Biochemist: The target is mannose-6-phosphate isomerase from unclassified Actinomycetes: MGGLAQMDEVKAHVAHERDSEVEGWDGIVSWRTLLSADRTPTAGFTVGTAEIKAGSSVEGALHHHTHHEFYYFTSGNGSVYLDGVEEAVEPGAIVFVPGTMPHFVRNTGTETLCFLYAFATDEFAEVEYVFP

The starting antibody Fv, numbered sequentially along each chain, is: VH: QVQLVQSGAEVKKPGASVKVSCKASGYTFTDYNMEWVRQAPRQGLEWMGEIAPNGNTKRLNQKFKDRVTMTRDTSTSTVYMELSSLRSEDTAVYYCARSKYGIPFDYWGQGTLVTVSS VL: DIVMTQTPLSLSVTPGQPASISCRSSQSLVDSEGDTYLYWYLHKPGQPPQLLIYEASNRFSGVPDRFSGSGSGTDFTLKISRVEAEDVGVYYCMQTFEMLLTFGGGTKVEIK

Structure prediction before any mutation:
């Protein structure tokens, strides 16, 4: 477990996604990091927003990581694959993914699927994606 | 004046490993992903994988998954690619290239020839 | 895997004449918002590859306006309005619309 980066003190913090840069994998998924200890004076949570456009491929998307994760869906329609079971999601749905569980997110609709993601760890760099 | 300068040519025997370095200058190293692409003799370009600035977010061509290791050292602005269990068909020129969301492979290194022969 | 097929495999062009290179993908490269994940590169003899066109039609910084990209869905074209000696090399298309990034097989352009 790494310590806090250059942010020496944990304190109250307010952020907005419009102020974060777009990152991601062109044509597959994009995201904006909102809370991560290497960028914000925060700890215990790595949080951002993500978008998956309609028609994006899920080939090679199956993965796991040791940290617990949750998704909260805000617009669009999709499903989450969870260790052999695919569950439909819509705005207002929340999904908890226990650490080490194989999973991926699919856009099943015709509009962009938007959701918040959160990892139970200090910063994004601590999350190592494992692809089977 | 973006520059990606790669380590020199290597000659290896089958079963060995090779580690190619790619040193970046002229831009903010941590703003870009680094890609590895190879070109075997008389063949086209083949993507091998990508490593993010954080050093832990990676994508790999499944063909190389068990044989490729990519790392980065922010203090020296250098990315490394190591290919193990070399075979004669791994003889190729290996390129690094940087990418940013929306503009992939915008600048490339000069290439590193790796020759695998018995 | 998304297969990228380029035609022709090679072409010889009289200096000053136009050239056209085709790239076909096995799946659509266009997302629901109309963004296109198709890119063009030029590999000149003795040089590393260089980016020419991103997102199907946008010229990268420093690329002459004689180069243009067009197309949508699965069919894309790179055009050179007046070929010059410095344009000799192998042209590649590439896609990012899946986790495995793939290049076309290349089109060799020569001056005749």

Structural biologist: All the structures and outcomes here are computed, so they are plausible predictions that no measurement has confirmed.

Biochemist: What does H:Pro53Lys/H:Gly55Met do, with H: and L: marking the antibody chains and target residues unprefixed?

Structural biologist: Neither original CDR-H2 residue keeps contact with the target. The pair is predicted to be helpful, and this variant becomes the parent for further swaps. H:Lys53 forms a salt bridge with Glu23, a likely contributor, while H:Met55 finds no partner.

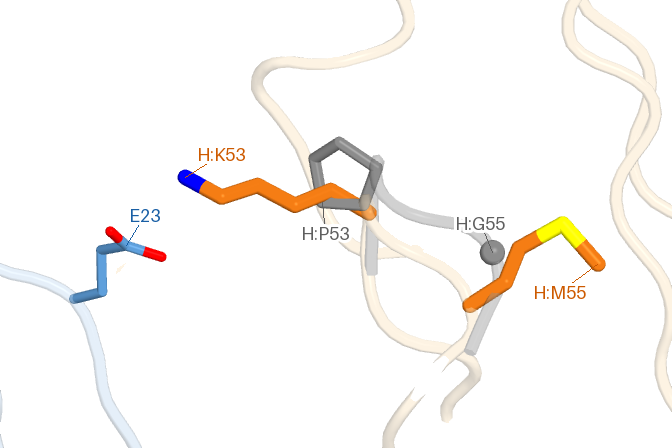
H:Pro53Lys/H:Gly55Met beside Glu23, with old side chains gray, new ones orange and target residues blue. The close-ups each come from a single predicted structure, whose polar contacts are dashed; a bond that most other predictions lack is treated as absent in the text.

Biochemist: What about H:Asn54Leu/L:Thr96Gly?

Structural biologist: H:Asn54 grazes Phe124 and Ala125, and L:Thr96 in CDR-L3 hydrogen-bonds to the Asp26 backbone. The swaps are expected to hurt, so the parent stays. Leucine only skims Asp38, Arg39 and Ala125, while glycine loses the hydrogen bond and may loosen its loop.

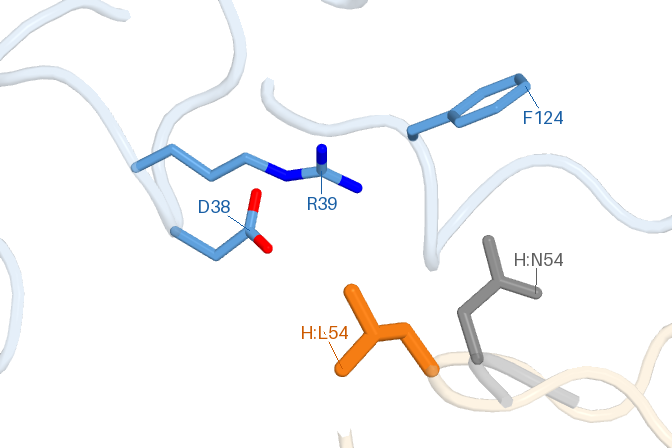
H:Asn54Leu near Asp38, Arg39 and Phe124.

Biochemist: And H:Asn54Tyr/H:Tyr101Asp/L:Asp31Leu/L:Thr96Pro?

Structural biologist: Besides those same two positions, this changes H:Tyr101 in CDR-H3, which lies along Val22 through Asp26 and Ser30, and L:Asp31, which touches the target's Lys53. The set is predicted to be very harmful. H:Tyr54 meets Leu62 and L:Leu31 meets Ala54 and Thr110, but H:Asp101 and L:Pro96 disengage. An acidic target loop probably disfavors a carboxylate replacing a broad ring, though any of the four could contribute.

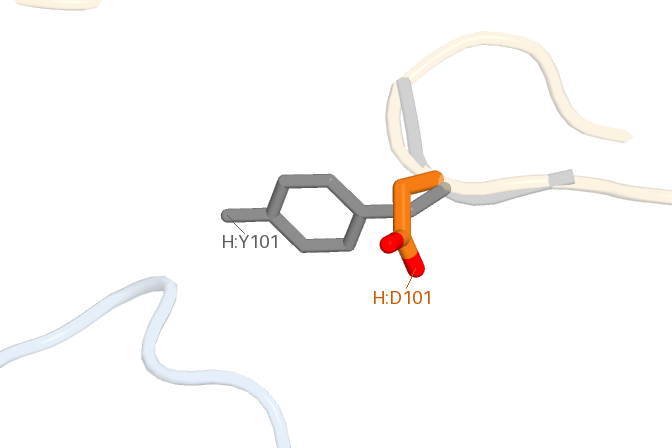
H:Tyr101Asp, with the old binder laid onto the new pose.

Biochemist: How does L:Asp35Glu/L:Met99Glu fare?

Structural biologist: L:Asp35 in CDR-L1 makes a salt bridge with the target's Lys53, and L:Met99 in CDR-L3 nestles against Trp25, Ile28 and Gly60. This variant is expected to hurt badly. L:Glu35 loses the bridge, and L:Glu99 trades the packing for a hydrogen bond to the Glu59 backbone. A charge probably suits that hydrophobic patch poorly.

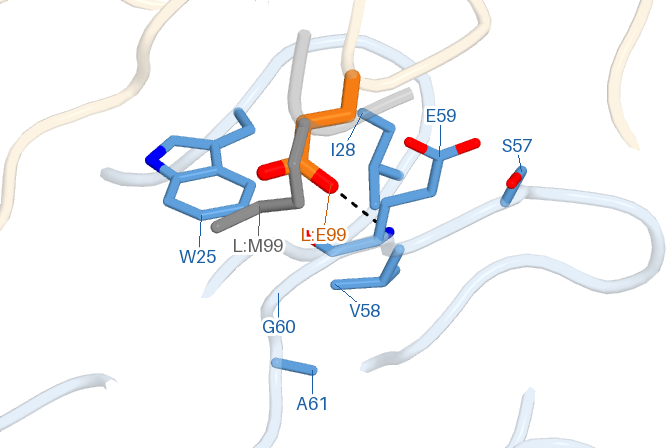
L:Met99Glu among Trp25, Ile28, Glu59 and Gly60.

Biochemist: What happens with H:Arg59His/L:Phe97Arg?

Structural biologist: H:Arg59 rests on Trp25, and L:Phe97 on Gly27, Gly55 and Ser56. The pair is predicted to be harmful. Histidine hydrogen-bonds to Trp25, and arginine to the Gly27 and Gly55 backbones. However, the bonds from H:Glu50 to Trp25 and L:Thr96 to Asp26 disappear, so the new ones may be a poor exchange.

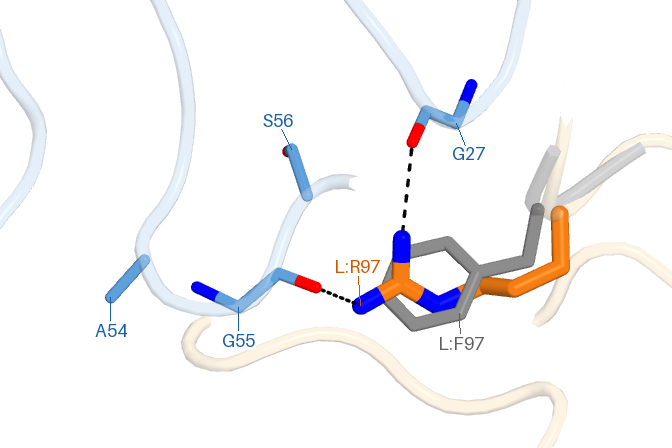
L:Phe97Arg near Gly27, Gly55 and Ser56.

Biochemist: And H:Ala52Phe/H:Thr57Ile/H:Ile103Asp/L:Glu33Asn?

Structural biologist: H:Ala52 has no regular partner, H:Thr57 touches Trp25 and Tyr129, and H:Ile103 grazes Asp26. L:Glu33 pairs with the target's Lys53 and hydrogen-bonds to Thr112. Together the swaps are expected to help, and all enter the parent. H:Phe52 covers Gly24, Trp25 and Trp31, while H:Ile57 adds Phe131 to threonine's contacts. H:Asp103 has no partner, and L:Asn33 keeps only packing against the lysine. Fuller burial of the target's aromatic rings may explain the gain.

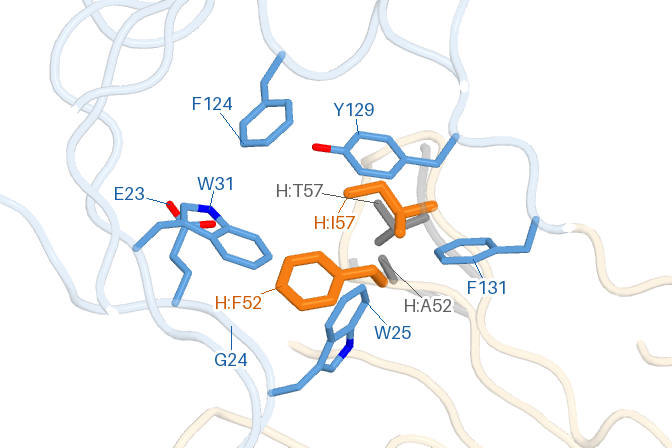
H:Thr57Ile/H:Ala52Phe among Trp25, Trp31, Tyr129 and Phe131.

Biochemist: What about reverting two, with H:Phe52Ala/L:Asn33Glu?

Structural biologist: H:Phe52 sits against both tryptophans, and L:Asn33 against the target's Lys53. The reversal is predicted to be harmless, with no real gain, so the parent stays. Alanine gives up the packing while glutamate recovers its salt bridge and hydrogen bond. Those effects may cancel or both be small, which points to H:Ile57, H:Asp103 or both for the earlier gain.

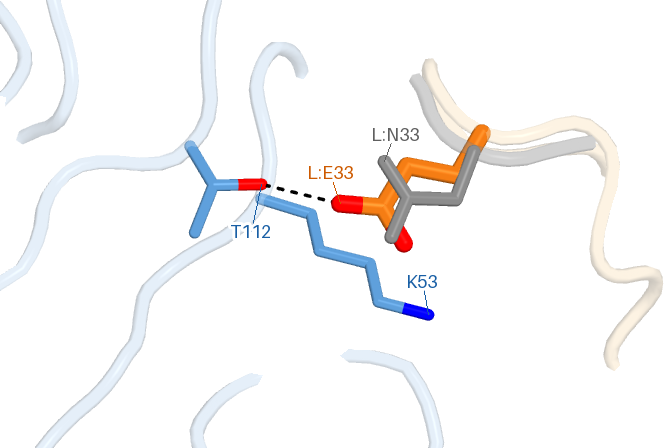
L:Asn33Glu beside the target's Lys53 and Thr112.

Biochemist: How about H:Met55Arg/H:Tyr101Phe/L:Phe97Met/L:Leu100Pro?

Structural biologist: H:Met55 now leans on Phe124, H:Tyr101 follows the Val22 to Asp26 stretch, L:Phe97 touches Gly27, and L:Leu100 has no lasting contact. The combination is expected to hurt. Arginine leaves Phe124, H:Phe101 loses Trp25 and Asp26, and L:Met97 makes only glancing contacts. Proline has no partner but might distort CDR-L3, since neighboring L:Met99 also loses Trp25.

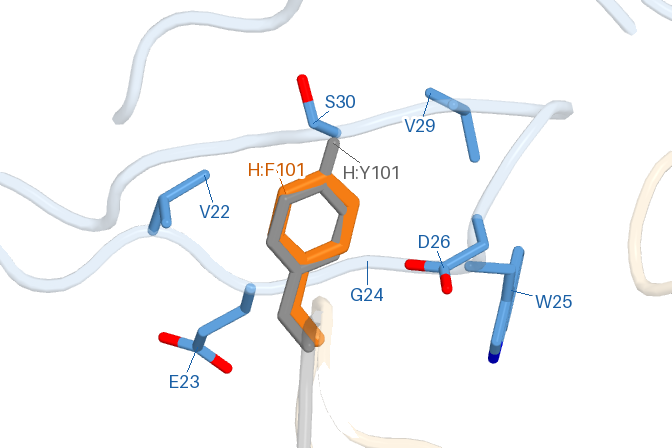
H:Tyr101Phe along Val22 through Asp26 and Ser30.

Biochemist: And H:Ile57Pro/H:Tyr101Phe?

Structural biologist: H:Ile57 contacts Trp25, Tyr129 and Phe131, and the tyrosine lies as before. This is predicted to be harmful. Phenylalanine keeps the tyrosine's contacts here, but proline loses Phe131, and the backbone hydrogen bond between H:Asn56 and Tyr129 goes. Proline's constrained backbone is a plausible cause, although the missing hydroxyl could matter too.

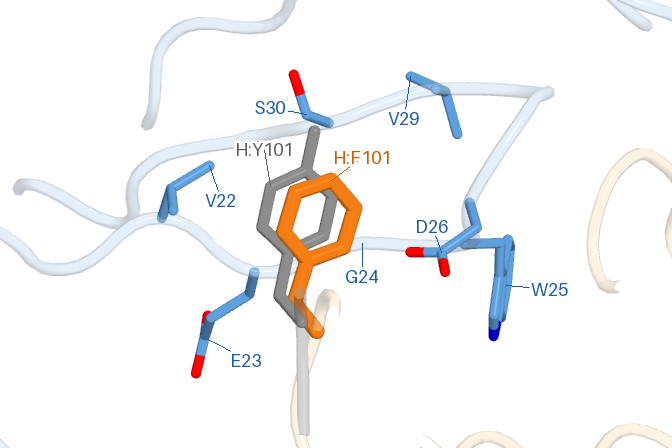
H:Tyr101Phe beside Glu23, Trp25 and Asp26.

Biochemist: What does H:Lys53Pro/H:Ile57Thr do?

Structural biologist: The lysine bridges to Glu23, and the isoleucine sits among those aromatic rings. Restoring the starting residues is expected to hurt greatly. Proline has no partner, and threonine retains only Tyr129. The charge pair and hydrophobic packing may both matter, though their shares cannot be separated.

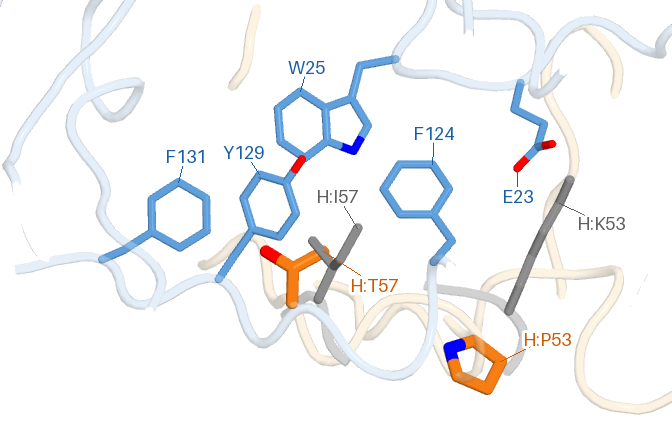
H:Ile57Thr/H:Lys53Pro with Glu23, Trp25, Tyr129 and Phe131.

Biochemist: And L:Tyr37Leu/L:Met99Gly?

Structural biologist: L:Tyr37 in CDR-L1 covers Asp26 and Gly27, while L:Met99 reaches Trp25, Ile28, Gly60 and Phe131. The pair is predicted to be very harmful. Both smaller residues merely brush the target, and the links from H:Glu50 to Trp25 and H:Lys53 to Glu23 vanish. Removing this bulk probably unsettles the fit around the Trp25 loop.

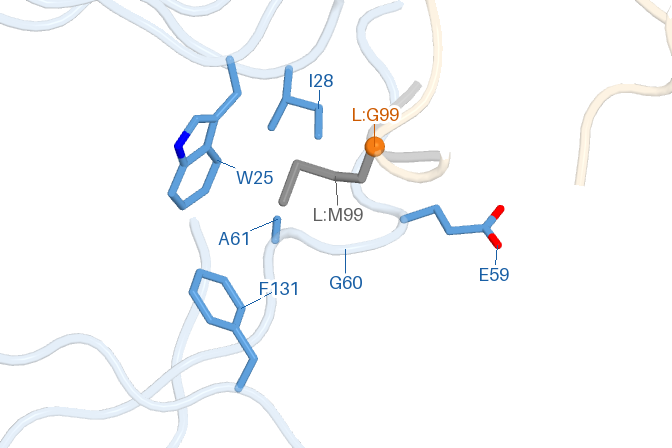
L:Met99Gly among Trp25, Ile28, Gly60 and Phe131.

Biochemist: What about H:Pro104Asn/L:Val30Leu?

Structural biologist: H:Pro104 in CDR-H3 grazes Asp26, and L:Val30 in CDR-L1 has no regular partner. These swaps are predicted to be helpful and join the parent. Neither new residue engages the target, so direct contacts don't explain it. Removing proline may let CDR-H3 resettle, as H:Tyr101 gains a backbone hydrogen bond with Asp26 while shedding Gly24, Trp25 and Ser30. H:Ile57 also reaches Trp31.

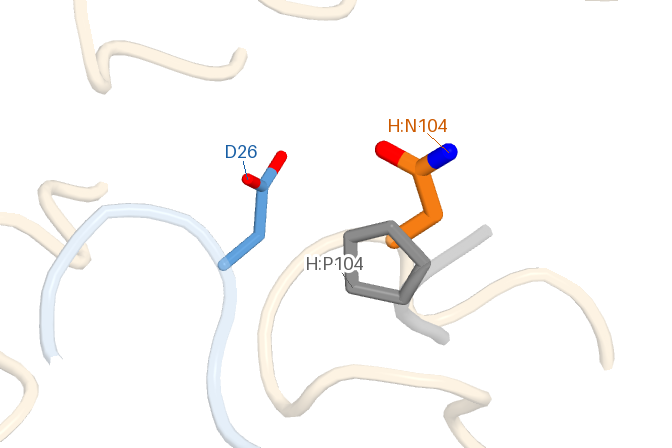
H:Pro104Asn near Asp26.

Biochemist: How does H:Asn54Leu/H:Met55Arg/H:Asn56Ser/H:Asn104Pro fare?

Structural biologist: H:Asn54 skims Asp38 and Ala125, H:Met55 touches Phe124, H:Asn56 meets Glu128 and bonds to the Tyr129 backbone, and H:Asn104 has no partner. The set is expected to hurt severely. Arginine keeps Phe124 and serine keeps Glu128, while leucine and proline make only faint contact. The backbone bonds to Tyr129 and from H:Tyr101 to Asp26 both disappear, suggesting that both loops sit less well.

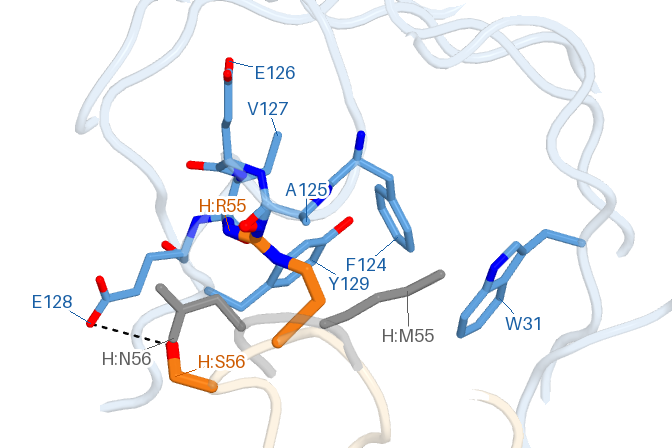
H:Asn56Ser/H:Met55Arg near Phe124, Glu128 and Tyr129.

Biochemist: And H:Lys53Tyr/L:Met99His?

Structural biologist: The lysine pairs with Glu23, and the methionine spans Trp25, Ile28, Gly60 and Phe131. This variant is predicted to be harmful. Tyrosine hydrogen-bonds to Glu23 but offers no positive charge, and histidine contacts Ala61 in place of Phe131. H:Ile57 loses Phe131 too, so uncovering that ring may add to the cost.

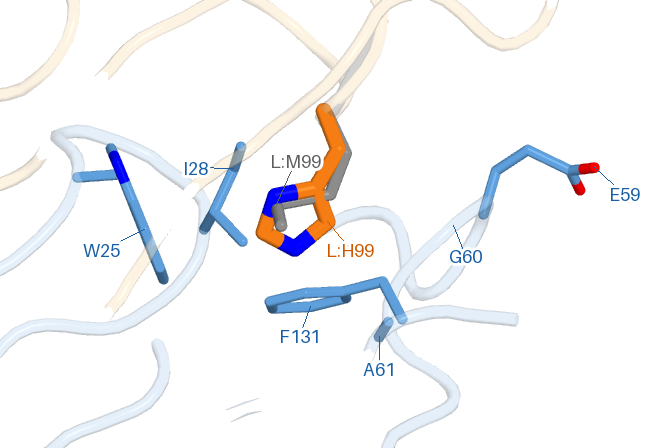
L:Met99His among Trp25, Ile28, Ala61 and Phe131.

Biochemist: What happens with H:Lys53Arg/L:Phe97Leu?

Structural biologist: H:Lys53 has its Glu23 bridge, and L:Phe97 now rests on Ser57. The swaps are predicted to be harmless but bring no advantage, so the parent stays. Arginine bridges to Glu21 while touching Glu23, and leucine brushes Gly27, Ile28 and Ser57. Either positive side chain seems to suit this acidic stretch.

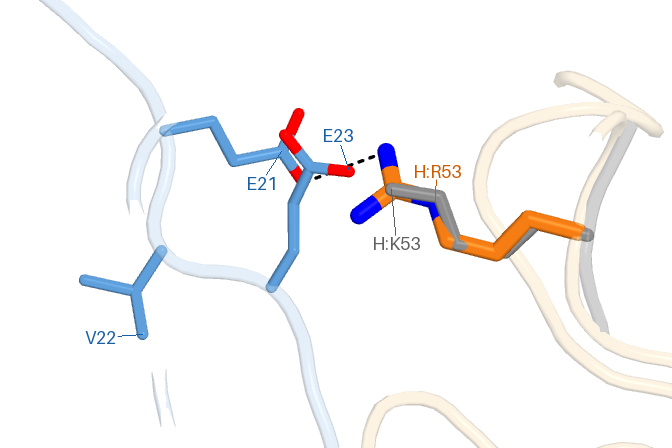
H:Lys53Arg beside Glu21, Val22 and Glu23.

Biochemist: And H:Asn56Thr/H:Tyr101Arg?

Structural biologist: H:Asn56 contacts Glu128 and the Tyr129 backbone, while H:Tyr101 lies against Val22, Glu23 and Asp26. The pair is expected to hurt badly. Threonine bonds to the Val127 backbone and arginine forms a salt bridge with Asp26, but the backbone bonds to Tyr129 and Asp26 go. Charge pairing apparently cannot make up for the lost fit.

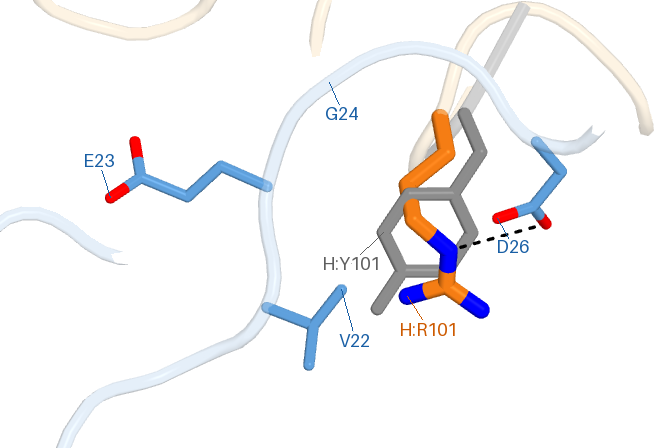
H:Tyr101Arg with Val22, Glu23, Gly24 and Asp26.

Biochemist: Which design is best overall?

Structural biologist: It carries H:Ala52Phe/H:Pro53Lys/H:Gly55Met/H:Thr57Ile/H:Ile103Asp/H:Pro104Asn/L:Val30Leu/L:Glu33Asn. Together these are predicted to be very helpful relative to the start, with a confidently modelled interface. Its sequence is: VH: QVQLVQSGAEVKKPGASVKVSCKASGYTFTDYNMEWVRQAPRQGLEWMGEIFKNMNIKRLNQKFKDRVTMTRDTSTSTVYMELSSLRSEDTAVYYCARSKYGDNFDYWGQGTLVTVSS VL: DIVMTQTPLSLSVTPGQPASISCRSSQSLLDSNGDTYLYWYLHKPGQPPQLLIYEASNRFSGVPDRFSGSGSGTDFTLKISRVEAEDVGVYYCMQTFEMLLTFGGGTKVEIK

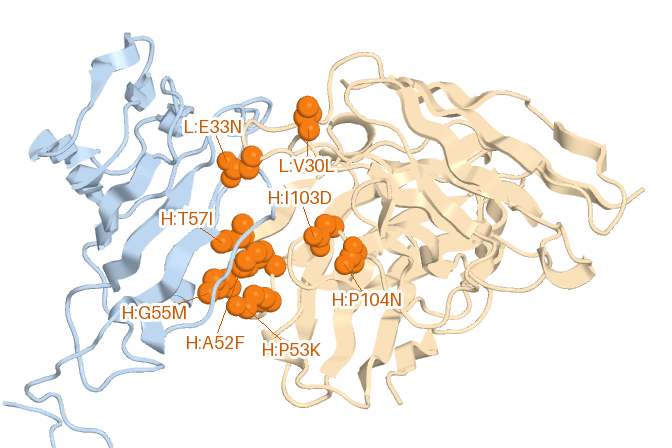
The whole final complex, with the target pale blue, the binder pale orange and side chains that differ from the start as orange spheres.

Biochemist: So what does this target want from a binder?

Structural biologist: The predictions favor hydrophobic cover for Trp25, Ile28, Tyr129 and Phe131, supplied by H:Ile57 and L:Met99, with H:Glu50 hydrogen-bonding to Trp25. Along the acidic stretch from Glu21 to Asp26, they favor lysine or arginine at H:53 and tyrosines at H:101 and L:37. They also favor loop shapes that let H:Asn56 and H:Tyr101 pair with the target's backbone. L:Asp31 and L:Asp35 supply negative charge opposite the target's Lys53, while H:52, L:33 and L:97 appear to allow some variation.

Because the swaps come in groups, advice on single positions is inference. Still, the predictions argue against glutamate, glycine or histidine at L:99, a charge at H:101, proline at H:57, larger hydrophobic residues at H:54, and new polar contacts made at the expense of packing around Trp25.